Mutations in a minibinder against nectin cell adhesion molecule 3

Target sequence: MGSPRRPCAWASLLWGCLSVVLAQQVTVRHELTGYLGKKVILPCSIALTGPDVKLSQVTWVNEIGGRRQNVAVYHPSHGPYYPMEKNSRRIHFLVESLTDATLVIEHLLMTDEGTYSCEFATYPYGNEVGTTKLIVLAKPTSGAEALEVKASNVEQPVAVCTSSNGKPPARVTWQSRLNGNSSVKQTNNSDGTVTVTQHYTMIPTKEANEQQITCLVEHVALTQPESFPVRLSILCELRLWGD

Starting binder sequence: GNEEAEKLAKELARELYEKIKGLPEPEQKEIVYKYIRKNMDVKDPGKATYIAMLTVREVKREQ

The site on nectin cell adhesion molecule 3 lies mostly on strands. The 63-residue binder lays helix 3 against target Thr59, Asn70, Val73, His75, His78, Tyr81 and the loop residue Pro83, while helix 2 reaches His78 and Tyr123. All structures and binding changes here are computed, and none has been checked by measurement. Each mutant is compared with the parent, the best design up to that point.

Y33S/K47W changes binder Tyr33 in helix 2, which rests on target His78, and Lys47 in helix 3, which lies against target Tyr81. Carrying these mutations, the binder is predicted to bind far worse than the parent. It has no reliable pose. Serine may be too short to reach His78, or tryptophan too rigid to replace a flexible lysine.

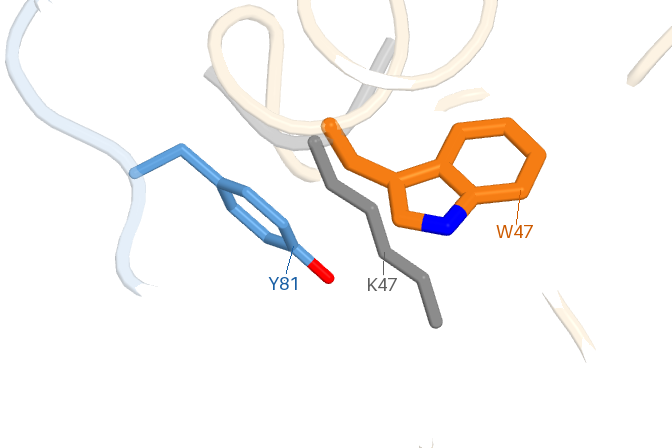
K47W beside target Tyr81, with the old side chain gray, the new one orange and target residues blue. Dashes in these pictures mark polar contacts in a single prediction; a bond that most other predictions lack is treated as absent in the text.

G46D/Y50F alters helix 3, where binder Gly46 hydrogen-bonds backbone to backbone with target His78, and Tyr50 sits among target Asn70, Val73, Tyr81 and Pro83. Predicted binding after G46D/Y50F is far worse than the parent's. The binder cannot be placed with confidence. Backbones this close probably leave little room for aspartate, though the pair does not isolate it.

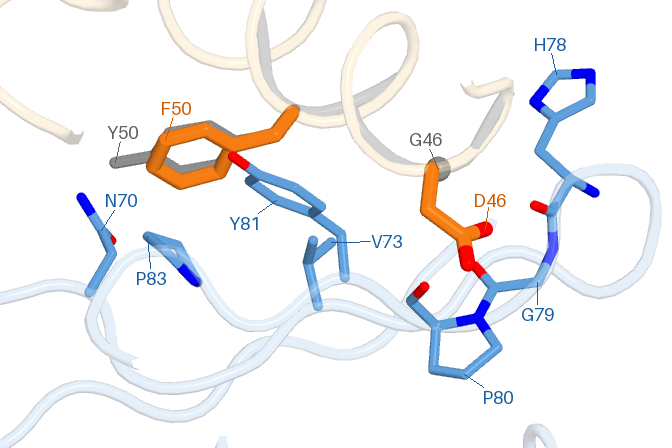
G46D/Y50F, laid onto the parent's pose, near target Asn70, Val73, His78 and Tyr81.

P24A/Y50N replaces the binder's loop residue Pro24, which grazes target Tyr123, along with Tyr50. Once these mutations are made, the modelled interaction is severely undermined. No dependable pose emerges. A small, polar asparagine would cover the Val73 and Tyr81 surface poorly, and alanine may loosen the loop.

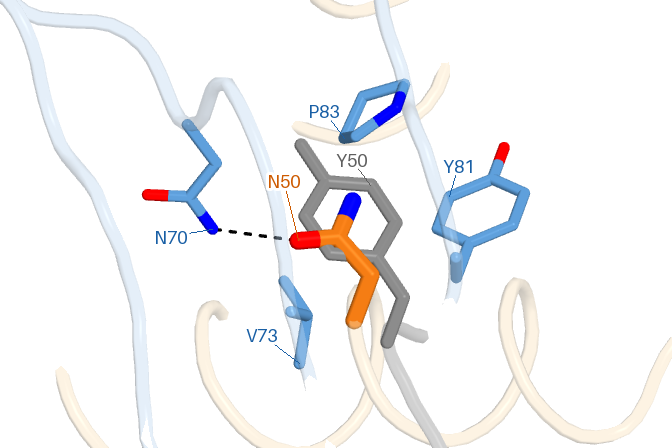
Y50N with target Asn70, Val73, Tyr81 and Pro83.

Y33W/M53Q changes binder Tyr33, next to target His78, and Met53 in helix 3, which leans on target Thr59. The model points to impaired binding, with an uncertain pose. The larger ring may fit badly, or glutamine may be too polar for the methionine's place.

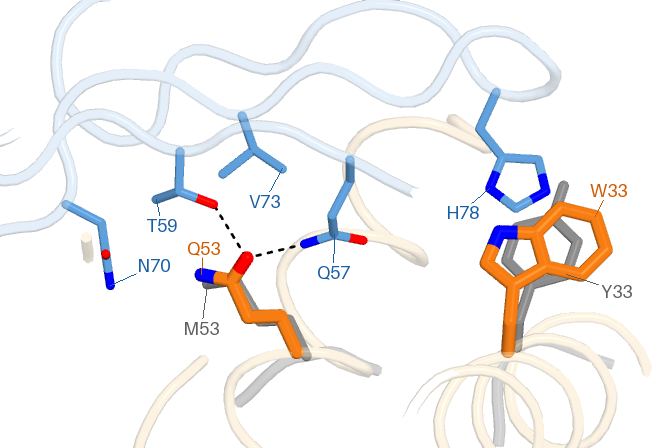
Y33W/M53Q with target Gln57, Thr59, Val73 and His78.

P45E removes a binder proline that presses on target His78 from the start of helix 3. Carrying P45E, the binder is expected to bind worse than the parent. Its placement is unresolved, but a flexible, charged glutamate is plausibly a poor substitute for a compact ring that also stiffens the backbone.

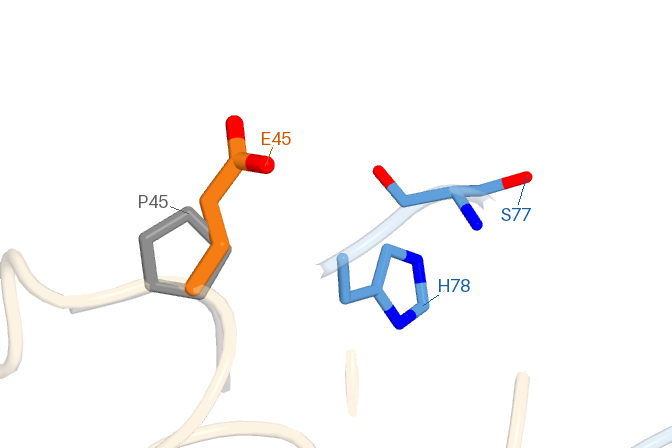
P45E beside target Ser77 and His78.

G46Y/Y50W enlarges binder Gly46, at the backbone bond to target His78, and Tyr50, on the Val73 and Tyr81 surface. Computed binding after this change is far worse than the parent's. No convincing complex forms. Added bulk at either position could hold the helix off the target.

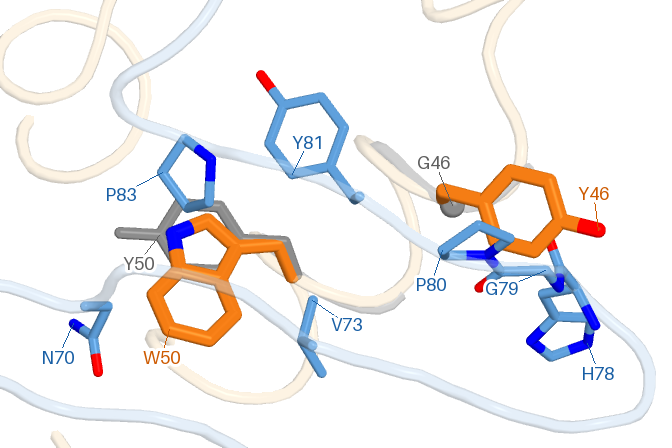
G46Y/Y50W, laid onto the parent's pose, near target Val73, His78, Tyr81 and Pro83.

P26R/G46E replaces binder Pro26, which meets target Tyr123 from helix 2, and Gly46, the backbone partner of His78. Once both are made, the predicted interaction is badly weakened. The pose is again unreliable. Aspartate, tyrosine and glutamate at 46 have now all accompanied large losses, suggesting a need for glycine, although each came with a second mutation.

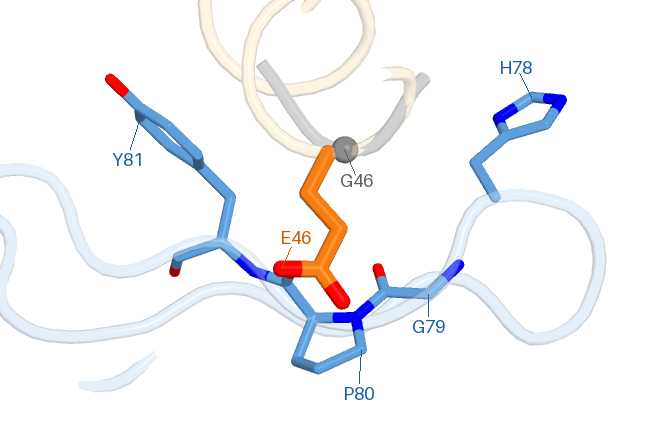
G46E, laid onto the parent's pose, near target His78, Gly79, Pro80 and Tyr81.

Y50F alone removes the hydroxyl from the binder ring lying among target Asn70, Val73, Tyr81 and Pro83. The model indicates improved binding, and this mutant becomes the parent. Phe50 keeps the same neighbors, and binder Asn2 now packs on target Asn70 and hydrogen-bonds to it, including its backbone. The patch seems to suit a plain aromatic ring, perhaps because burying a hydroxyl costs more than it returns. This also points to aspartate as the problem in G46D/Y50F.

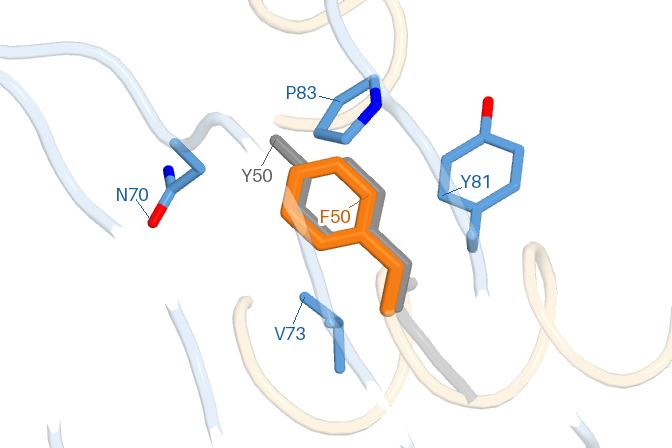
Y50F with target Asn70, Val73, Tyr81 and Pro83.

Y33I/R57K changes binder Tyr33, on target His78, and Arg57 in helix 3, which in this parent only brushes target Asn70. Carrying the pair, the binder is predicted to bind far worse than the parent. Ile33 hardly reaches His78, and Lys57 finds no stable partner. Binder Thr49 gains packing on His78, but the Gly46 backbone bond disappears. The tyrosine may help hold that region in register.

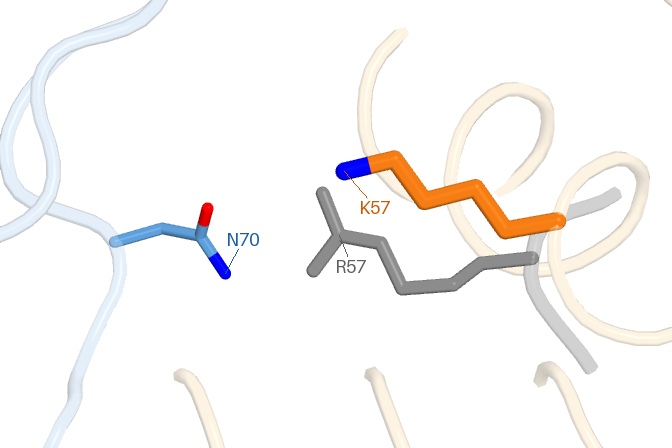
R57K beside target Asn70.

F50Y/R57G restores the hydroxyl to binder Phe50, beside target Val73 and Tyr81, and strips away Arg57, which lightly touches Asn70. Modelled binding after F50Y/R57G is worse than the parent's. The ring keeps its neighbors and binder Thr49 packs on His78, but Gly57 makes no lasting contact and binder Asn2 lets go of Asn70. Undoing Y50F probably explains some of the loss, and glycine may also weaken the helix.

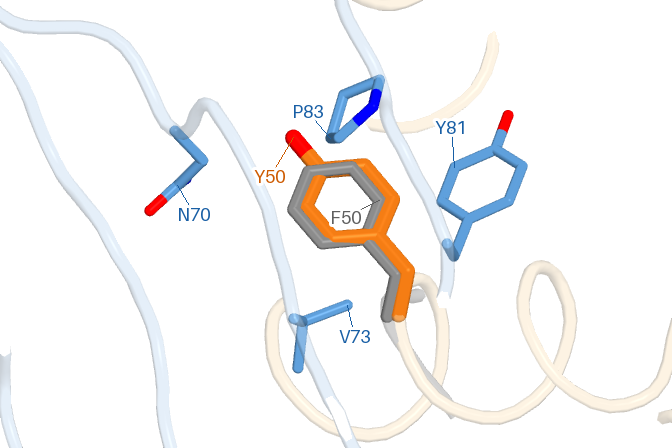
F50Y with target Asn70, Val73, Tyr81 and Pro83.

N2D/K47R changes the binder's loop residue Asn2, which bonds to target Asn70 and touches Pro83, and Lys47, which lies on Tyr81. Once these are made, the predicted interaction is strengthened, and both carry into the new parent. Asp2 leaves Asn70 for a hydrogen bond to Tyr81 and stays on Pro83. Arg47 both packs on Tyr81 and hydrogen-bonds to it, while binder Arg57 regains its bond to Asn70. Tyr81 appears to welcome polar partners alongside packing, though the credit cannot be divided between the mutations.

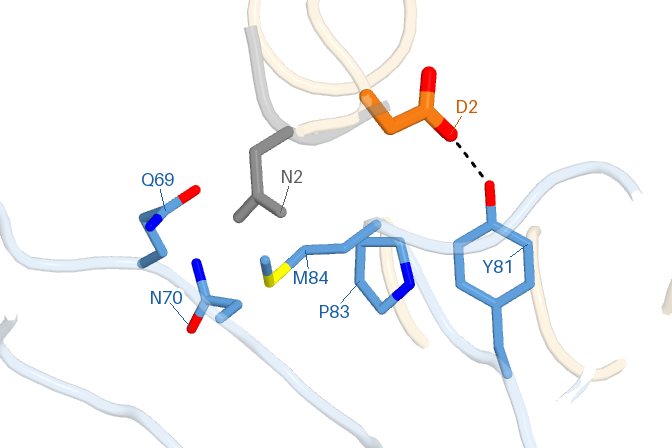
N2D near target Asn70, Tyr81, Pro83 and Met84.

K29I/F50Y replaces binder Lys29 in helix 2, which skims target Gln57 and Ala121, and Phe50 on the Val73 and Tyr81 surface. The calculation gives impaired binding. Ile29 only just reaches Gln57. Tyr50 adds a hydrogen bond to Asn70, and binder Thr49 and Met53 gain packing on His78 and Gln57, respectively. These gains do not explain the decline, which does fit the earlier preference for phenylalanine.

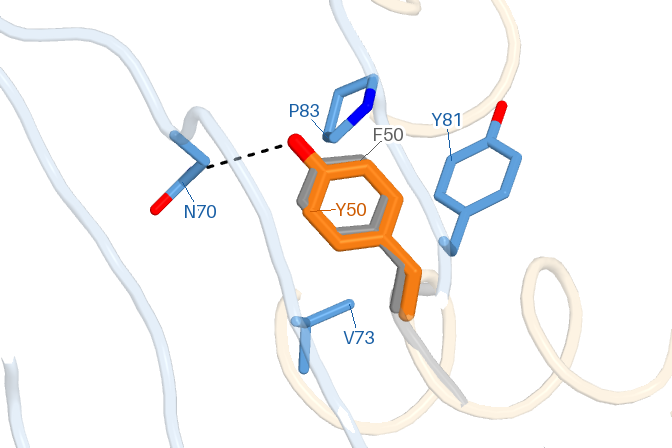
F50Y among target Asn70, Val73, Tyr81 and Pro83.

L54T changes a binder leucine in helix 3 that has only a glancing contact with target Asn70. Carrying L54T, the binder is expected to bind far worse than the parent. Thr54 has no persistent target contact, and binder Pro24 loses its packing on Tyr123, although Arg57 gains a salt bridge to target Glu119. The loss is large for so marginal a residue. Threonine branches close to the backbone and may disturb the helix or its packing within the binder.

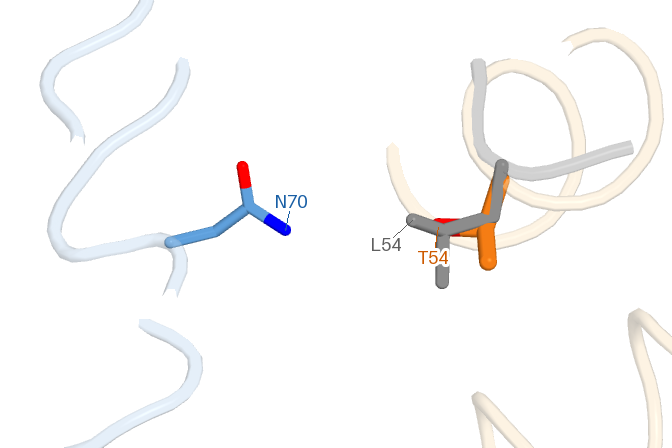
L54T beside target Asn70.

P24S/K29I replaces binder Pro24, which in this parent rests on target Tyr123, and Lys29, at the fringe of Gln57 and Ala121. Predicted binding after P24S/K29I is far worse than the parent's. Ser24 still meets Tyr123 and Ile29 grazes Gln57, while binder Met53 leaves Thr59 and Thr49 gains packing on His78. These shifts hardly account for the size of the drop, but proline's hold on the loop shape may matter.

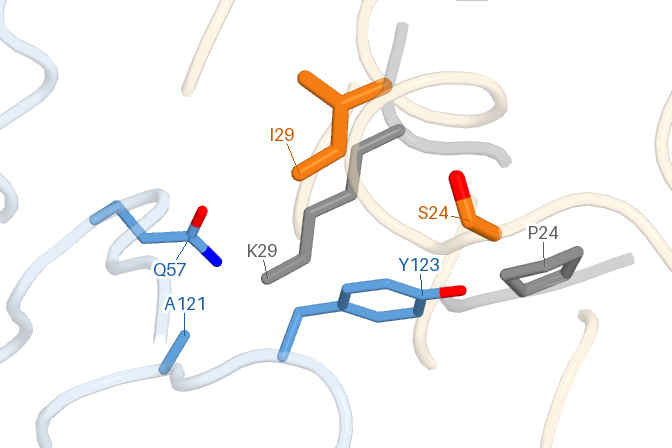
P24S/K29I with target Gln57, Ala121 and Tyr123.

T49H/L54I changes binder Thr49 in helix 3, which packs on target His75 and hydrogen-bonds to His78, and Leu54, at the edge of Asn70. Once the pair is made, the computed interaction is severely undermined. There is no trustworthy pose. Isoleucine branches near the backbone as threonine does, so it may repeat the problem of L54T.

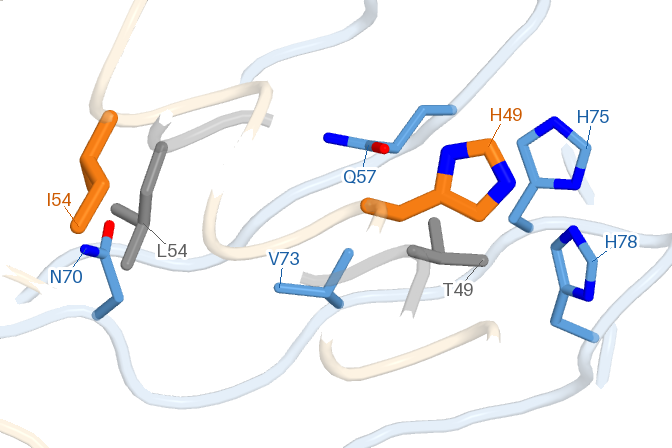
T49H/L54I with target Gln57, Asn70, His75 and His78.

Y33H/D44Y replaces binder Tyr33, against target His78, and the loop residue Asp44, which lightly touches Tyr81. The model reports greatly impaired binding and no settled pose. Histidine may cover His78 less well than tyrosine, and losing an aspartate just before helix 3 could destabilize the start of that helix.

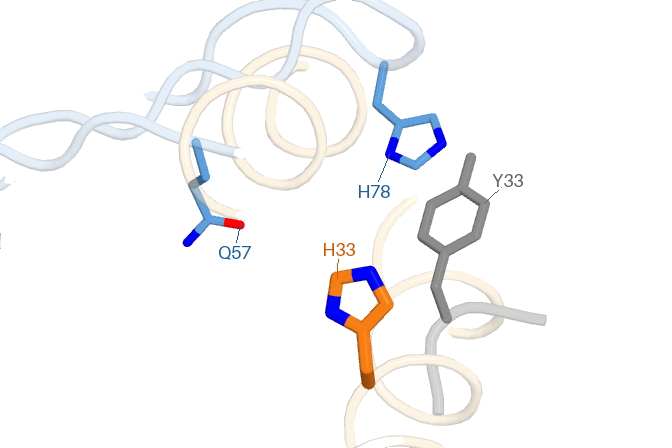
Y33H, laid onto the parent's pose, near target Gln57 and His78.

K29I/T49H combines changes at binder Lys29, which skims target Gln57 and Ala121, and Thr49, which contacts His75 and bonds to His78. Carrying both, the binder is predicted to bind better than the parent, and the pair is kept. His49 packs on both target histidines and hydrogen-bonds to Gln57, which Ile29 only brushes. Binder Glu30 gains a hydrogen bond to His78, Pro26 meets Ser56, and Met53 packs on Gln57. A polar ring seems well suited to spanning this cluster, though neither mutation is tested alone. The result also makes isoleucine the likelier cause of the loss in T49H/L54I.

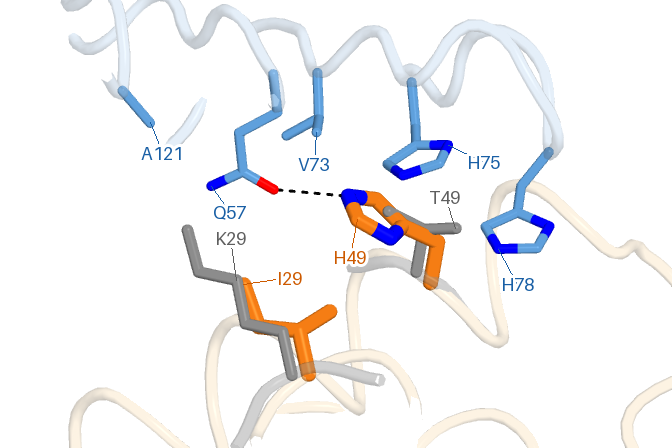
K29I/T49H with target Gln57, His75, His78 and Ala121.

The best design overall carries N2D/K29I/K47R/T49H/Y50F. It has a confidently modelled interface and is predicted to bind far better than the starting binder.

Final binder sequence: GDEEAEKLAKELARELYEKIKGLPEPEQIEIVYKYIRKNMDVKDPGRAHFIAMLTVREVKREQ

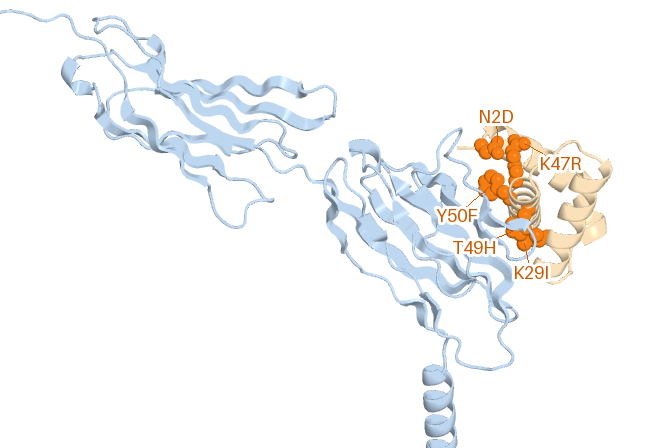
The final complex, with the target pale blue, the binder pale orange and side chains that differ from the start as orange spheres.

The predictions favor a binder that surrounds target His78, with glycine at 46 for the backbone bond, Pro45 and Tyr33 for packing, and hydrogen bonds from Tyr33 and Glu30. Histidine at 49, kept together with Ile29, links this region to target His75 and Gln57. The surface of Asn70, Val73, Tyr81 and Pro83 prefers phenylalanine at binder position 50, with Asp2 and Arg47 as polar partners for Tyr81. Binder Met53 supplies nonpolar packing on Gln57 and Val73, Arg57 offers a long, positive side chain to Asn70 and Glu119, and Pro24 and Pro26 cover Tyr123.

The models argue against a side chain at 46, a smaller, larger or hydroxyl-bearing residue at 50, glutamate at 45, and threonine or isoleucine in place of Leu54. They also disfavor replacing binder Pro24, Tyr33 or Arg57, although that evidence comes entirely from paired mutations.